Biochemist: The target is cytochrome c oxidase assembly factor 6 homolog: MAAPSMKERQACWGARDLYWRCLDDNAEDAARCQKLRSSFEASCPQQWIKYFDKRRDYLKFKEKFEAGGFQSSQSTENS

The starting nanobody, numbered sequentially along its chain, is: QVQLQESGGGLVQPGGSLRLSCAASGSNFRLSDAGWYRQAPGKQREPVAISEKSGRTLYAEPVKGRFTISRDNAQNKVYLQMNSLKPEDTAVYYCWLDNEEEMIFSWGQGTQVTVSS

Modelled complex:
């Protein structure tokens, strides 16, 4: 599989970023982001769309670790 | 296409140690994040450890201090050293790999770890 050109990456990843931003802003409610999902699907090859969907799931799981488990949080309160 | 093959699972007594290995082929492993998930029967899959391509490592709270993830970019392997094993560590452990530049995200088929006397 050849690496994507700079122009192809800019179009596809830009559309992905807009769609992902919409999900972030709307509590992961894909129904509210359908126009941006359609643009993402139109701008990217299907294999990349499948990859990016898996990667977003991974990144959301990773955020849970970084927020709660990995940093030895000192959740002890002094009140 | 990336292939991931886990090994090193098995039966071990509480307090024991195991070293899991995951061999990756068909990807530029040095440029990939890799890590481990685990899943016990009837339970949700949970992340265990992450080795980022940058060299940063991340651990889930239940395994922190007991498990160490490492990588060998020359051999395309990621390892999980599991010490002080407990019965609650019993699960199928899945290796995964994420190469953003090649657009590849894969999981292995899993290796069983059983901690029991």
């Amino acid at each position: 599989m050849a690496a994507p050109s700079m122009k192809e990456r800019q179009a596809c990843w830009g559309a992905r970023d807009l769609y992902w931003r919409c999900l972030d802003d709307n509590a992961e409610d894909a129904a509210r982001c359908q126009k941006l999902r359609s643009s993402f699907e139109a701008s990217c090859p299907q294999q990349w769309i499948k990859y990016f969907d898996k990667r977003r799931d991974y990144l959301k799981f990773k955020e849970k670790f970084e927020a709660g488990g990995f940093q030895s949080s000192q959740s002890t309160e002094n009140s | 296409q990336v292939q991931l093959q886990e090994s090193g699972g098995g039966l071990v007594q509480p307090g024991g140690s195991l070293r899991l290995s995951c061999a990756a082929s068909g990807s530029n492993f040095r440029l990939s994040d890799a890590g481990w998930y685990r899943q016990a029967p009837g339970k949700q899959r949970e992340p265990v450890a992450i080795s980022e391509k940058s060299g940063r490592t991340l651990y889930a709270e239940p395994v922190k201090g007991r498990f160490t993830i490492s990588r060998d970019n020359a051999q395309n392997k990621v390892y999980l050293q599991m010490n002080s094993l407990k019965p609650e560590d019993t699960a199928v452990y899945y290796c995964w790999l994420d190469n953003e530049e090649e657009m590849i995200f894969s999981w292995g088929q899993g290796t069983q770890v059983t901690v029991s006397s």

Structural biologist: Every structure and binding outcome here is computed rather than measured.

Biochemist: Would E101→R with M103→I, both in CDR3, hurt the nanobody's predicted grip?

Structural biologist: No, predicted binding holds steady. Neither this mutant nor the starting design docks convincingly, so the starting design remains the current lead.

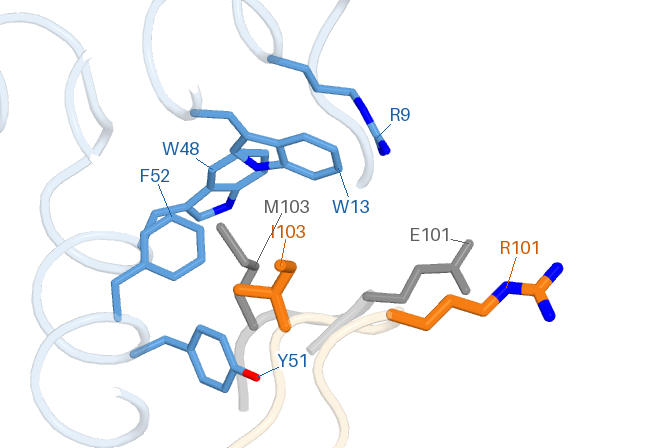
Binder substitutions M103→I and E101→R (old side chains gray, new orange) with target R9, W13 and Y51 (blue). The close-ups each come from a single predicted structure, whose polar contacts are dashed; the text counts only contacts that most of the models share.

Biochemist: Does Y59→S in CDR2 with F105→Y in CDR3 make a weaker predicted binder?

Structural biologist: Not weaker, just equivalent in the model. Removing one aromatic ring and adding a hydroxyl to another leaves the pose unresolved.

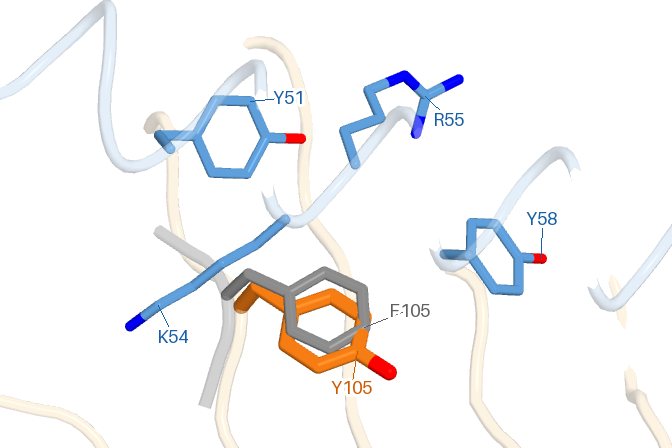
Binder F105→Y with target Y51, K54 and R55.

Biochemist: Compare L31→D in CDR1 plus E101→R with the current lead: which is predicted to bind more tightly?

Structural biologist: Neither; they look equivalent. The charge changes produce no dependable interface.

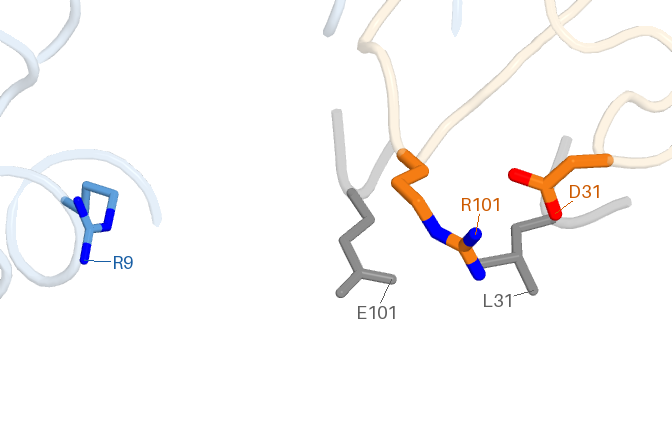
Binder E101→R and L31→D with target R9.

Biochemist: Sort E52→W in CDR2 with E100→Y in CDR3: stronger, weaker or no change?

Structural biologist: Weaker, by prediction. Two acids become bulky aromatics, but with both poses uncertain, contacts cannot explain the decline.

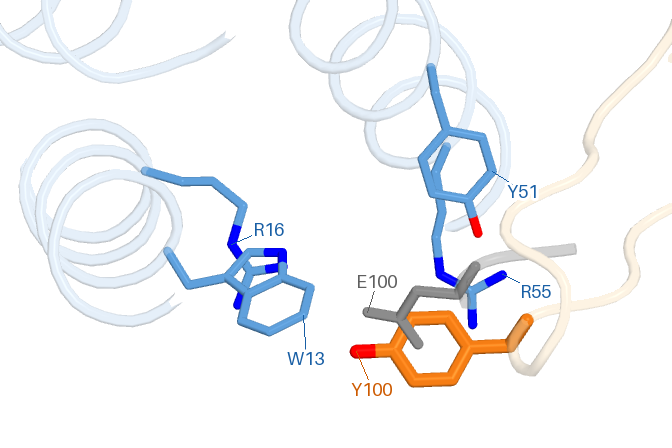
Binder E100→Y with target W13, R16 and R55.

Biochemist: Is the CDR3 mutant I104→Y, F105→I a stronger predicted binder than the current lead?

Structural biologist: No, equivalent. Shifting the aromatic ring back one position still gives no settled pose.

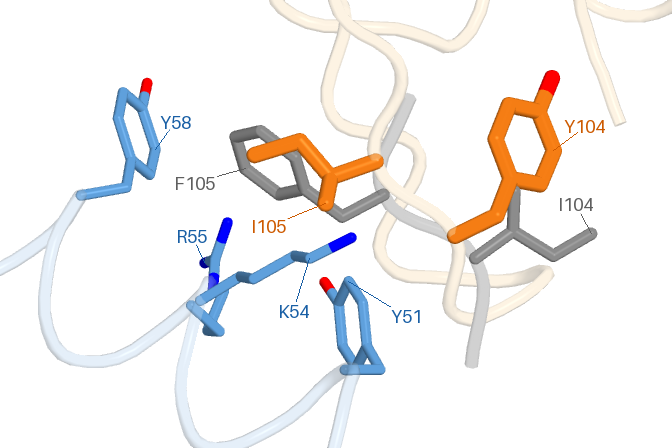
Binder F105→I and I104→Y with target Y51 and K54.

Biochemist: Do L58→S and Y59→S in CDR2 improve or worsen predicted binding?

Structural biologist: Neither; they look neutral. With two smaller, polar side chains, docking stays uncertain and the lead is unchanged.

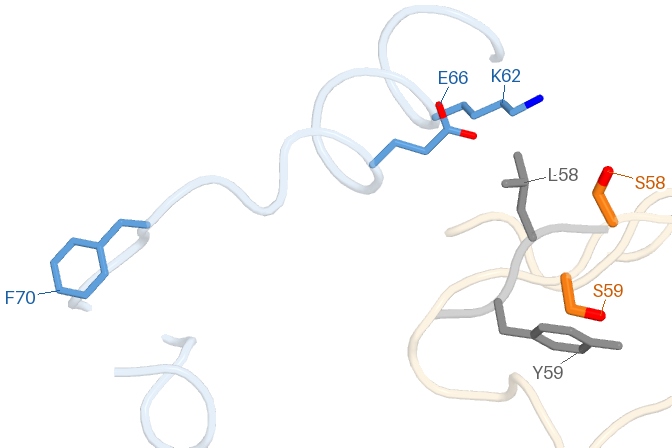
Binder L58→S and Y59→S with target K62, E66 and F70.

Biochemist: Would I104→Y with F105→E hurt the predicted grip?

Structural biologist: No, it is predicted to improve greatly, and this becomes the current lead. A defined pose appears, with E105 forming a salt bridge to target K54 and Y104 grazing target Y51. The same tyrosine paired with I105 made no difference, so the glutamate looks decisive, at least alongside Y104.

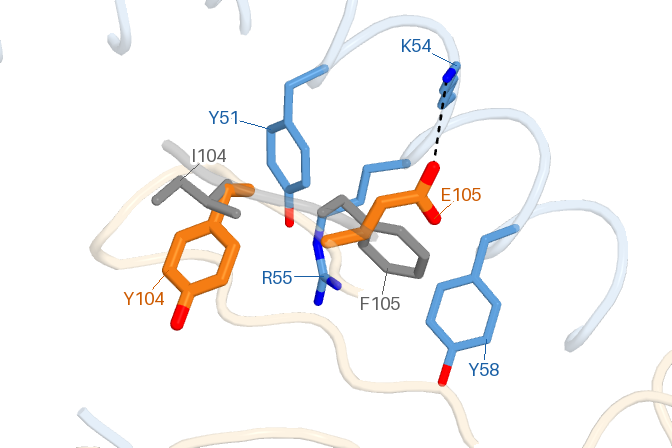
Binder F105→E and I104→Y with target Y51 and K54.

Biochemist: Do D98→M, E101→R, M103→P and E105→F, all in CDR3, make a weaker binder?

Structural biologist: Yes, far weaker by prediction, with no reliable pose. In the current lead, D98, E101 and E105 form salt bridges to target R55, R9 and K54 respectively, while M103 nestles against target W13, W48, Y51 and F52. Losing three acids and a flexible hydrophobic side chain probably removes too much, though I cannot divide the blame.

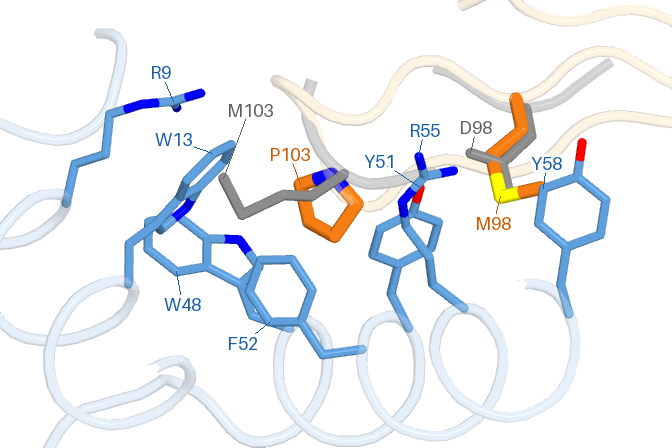
Binder M103→P and D98→M, overlaid on the lead's pose, with target W13, W48, Y51 and R55.

Biochemist: Which binds more tightly in the model, the current lead or a mutant with E52→D, R56→K and L58→S in CDR2 plus E101→R?

Structural biologist: The mutant is predicted to, and all four substitutions carry forward. The pose shifts. D52 keeps the salt bridge to target K62, though it nears the like charge of target E66. K56 trades the arginine's contact with target F70 for a salt bridge to E66. S58 only brushes the target, where leucine lay against its K62, F65 and A67. R101 keeps a backbone hydrogen bond to target R9, but the salt bridge gives way to like charges. The new E66 pairing may help, although no substitution is isolated.

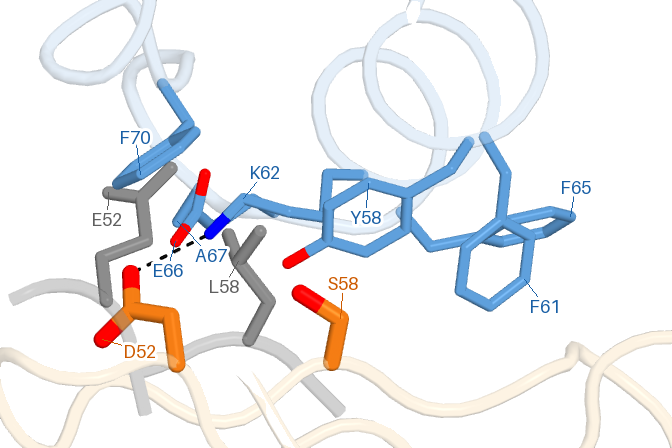
Binder L58→S and E52→D with target F61, K62, F65 and E66.

Biochemist: Where do S58→L and E105→F fall: stronger, weaker or no change?

Structural biologist: Much weaker, by prediction, and docking becomes uncertain. An earlier lead docked with L58, so I suspect mainly the lost salt bridge from E105 to target K54.

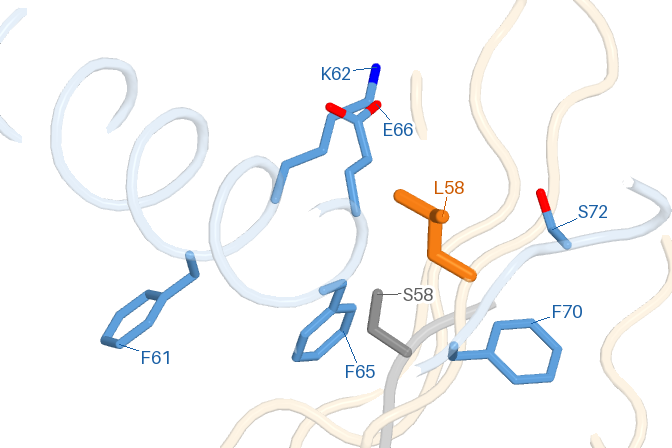
Binder S58→L with target F61, K62 and F65.

Biochemist: Is I50→Y in CDR2 with E100→Y stronger than the current lead?

Structural biologist: No, it is predicted to be far weaker. Position 50 still meets target Y58 and F61. Y100 hydrogen-bonds to target R16, but lacks the glutamate's salt bridges to target R16 and R55 and its contact with target W13. A neutral ring probably suits those arginines poorly, though the bulkier Y50 may also cost something.

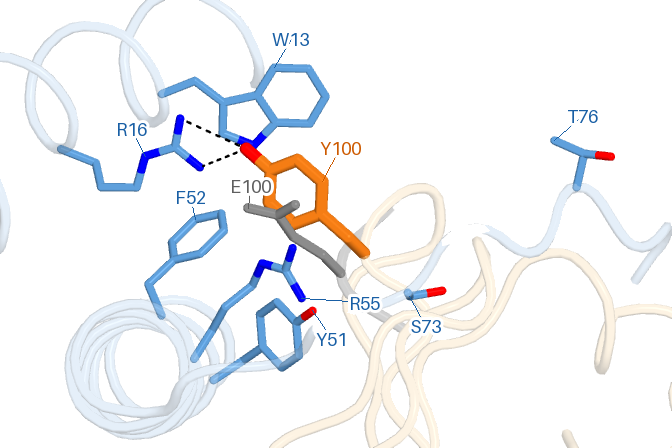
Binder E100→Y with target W13, R16 and R55.

Biochemist: Do D33→E in CDR1, I50→M, D52→Y and R101→Y improve or worsen binding?

Structural biologist: They worsen predicted binding sharply, and the pose moves. The longer E33 pairs with target K62 instead of R55, while Y52 loses its salt bridge to K62. M50 leaves target Y58 and F61 for F65. Y101 rests against target R9, but that relief from like charge apparently cannot offset the rearrangement.

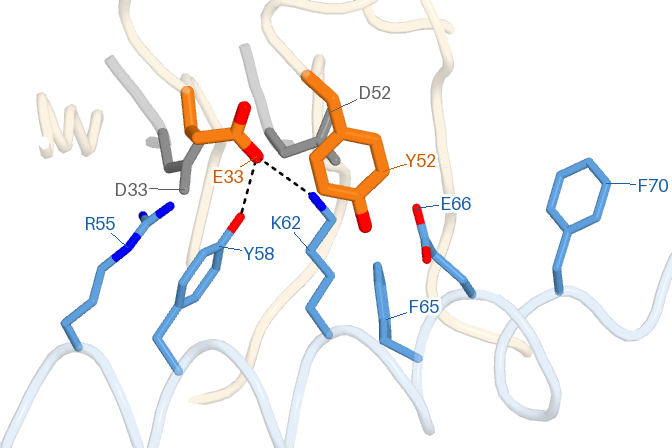
Binder D52→Y and D33→E with target R55, Y58 and K62.

Biochemist: Would A34→V in CDR1 with I50→V hurt the predicted grip?

Structural biologist: No, predicted binding improves, making this the current lead. V50 touches target Y58 and F61 just as isoleucine did, and position 34 has no lasting target contact either way. The contacts do not explain the gain; subtler packing within the nanobody might.

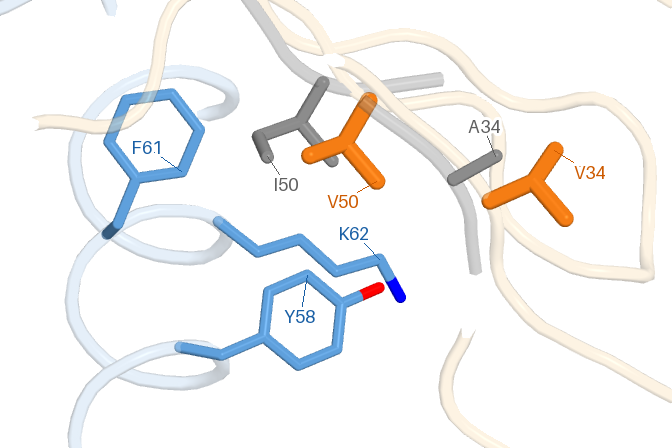
Binder I50→V and A34→V with target Y58 and F61.

Biochemist: Does V50→L with Y59→L make a weaker binder?

Structural biologist: Yes, weaker in the model. L50 keeps target Y58 but exchanges F61 for K62 and F65, and position 59 loses its faint touch on F61. A compact, beta-branched residue at 50 may fit the target's aromatic rings better.

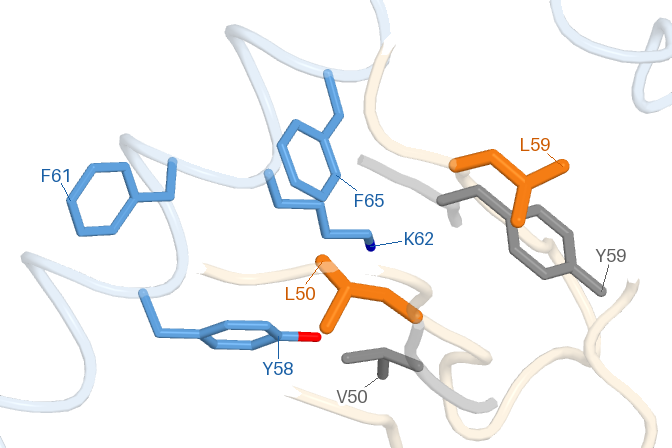
Binder V50→L and Y59→L with target Y58, F61 and F65.

Biochemist: Compare D33→N plus N99→S in CDR3 with the current lead: which binds more tightly?

Structural biologist: The current lead, by a wide predicted margin; the mutant finds no dependable pose. D33 forms a salt bridge to target R55 and a hydrogen bond to target Y58, whereas N99 merely skims target Y51. Asparagine keeps aspartate's shape without its charge, making that the likelier cause.

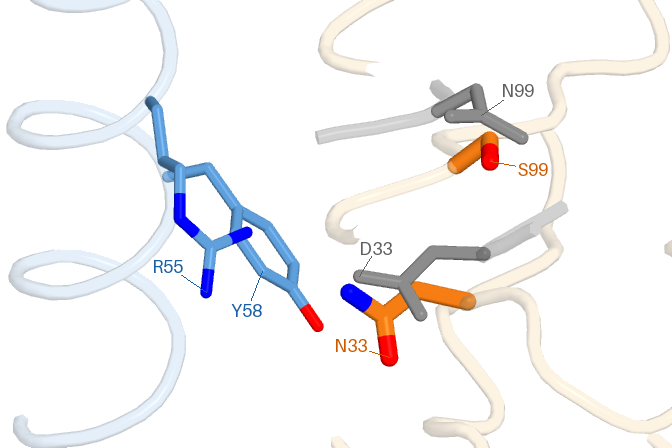
Binder D33→N and N99→S with target R55 and Y58.

Biochemist: Sort N99→Y with E105→W: stronger, weaker or no change?

Structural biologist: Far weaker, as predicted, with the pose unresolved. Tryptophan cannot replace the salt bridge to target K54, which fits the other losses of E105, though added bulk at 99 may contribute.

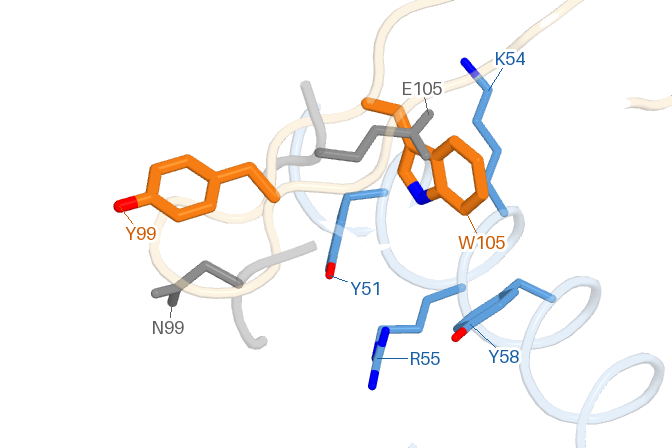
Binder E105→W and N99→Y with target Y51 and K54.

Biochemist: Is S58→L with Y104→I stronger than the current lead?

Structural biologist: No, much weaker in the model. S58 now sits against target F61 and F65, whereas leucine contacts target K62 and F70, perhaps because it cannot fit the same space. I104 grazes target Y51 as tyrosine did, so contacts reveal little about its share.

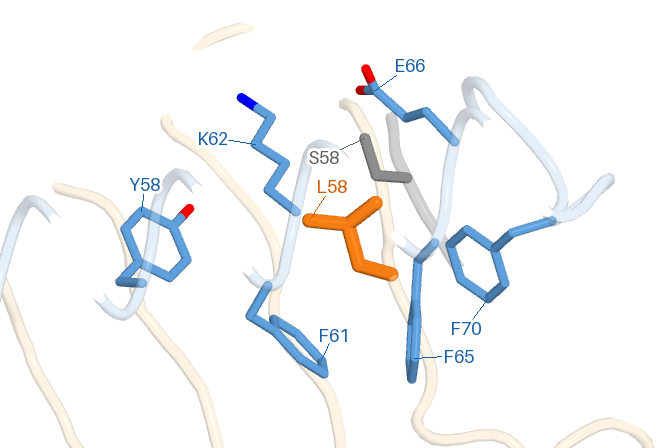
Binder S58→L with target F61, K62, F65 and F70.

Biochemist: Do W96→F and Y104→V in CDR3 improve or worsen binding?

Structural biologist: They worsen it greatly, by prediction. F96 still lies against target Y58, and V104 still brushes target Y51, so contacts offer no clear explanation. The larger aromatics may cover more surface or brace the loop.

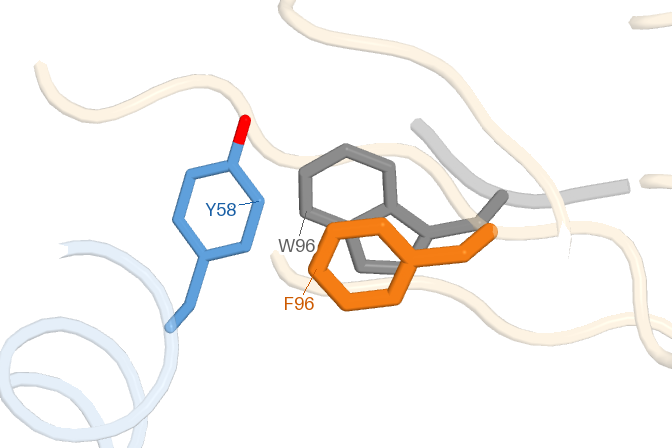
Binder W96→F with target Y58.

Biochemist: Would V50→I, S58→L, D98→M and Y104→L hurt the predicted grip?

Structural biologist: Yes, predicted binding weakens severely, and no trustworthy pose remains. Methionine cannot reproduce D98's salt bridge to target R55 or its hydrogen bond to target Y51. That is a plausible cause, but the other three substitutions also remove residues gained in earlier improvements.

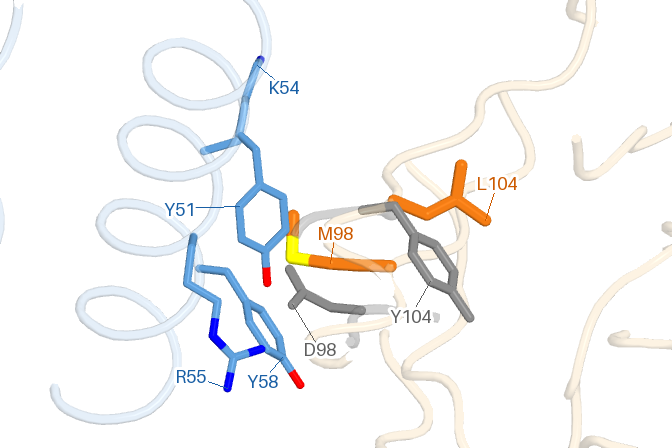
Binder D98→M and Y104→L with target Y51 and R55.

Biochemist: Which design is best overall, and what does this target want?

Structural biologist: The best carries A34→V, I50→V, E52→D, R56→K, L58→S, E101→R, I104→Y and F105→E, and is predicted to bind far better than the starting design: QVQLQESGGGLVQPGGSLRLSCAASGSNFRLSDVGWYRQAPGKQREPVAVSDKSGKTSYAEPVKGRFTISRDNAQNKVYLQMNSLKPEDTAVYYCWLDNEREMYESWGQGTQVTVSS

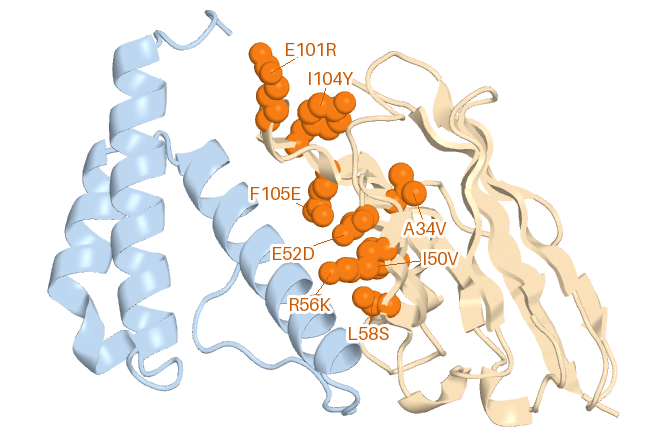
The final complex, with the target pale blue, the binder pale orange and side chains that differ from the start as orange spheres.

The predictions favor acids facing the target's basic helical surface: binder E105 for K54, D33 and D98 for R55, E100 for R16 and R55, and D52 for K62. Binder K56 supplies the opposite charge for target E66.

They also favor well-fitted side chains against the target's aromatics: flexible M103 against W13, W48, Y51 and F52, large W96 against Y58, compact V50 against Y58 and F61, and small S58 against F61 and F65. V34 and Y104 seem worth keeping despite little direct contact.

They disfavor neutralizing those acids, lengthening D33, enlarging positions 50 or 58, and shrinking 96 or 104. Because substitutions came in groups, most of these preferences are inferences, and the acid at 105 has the clearest support.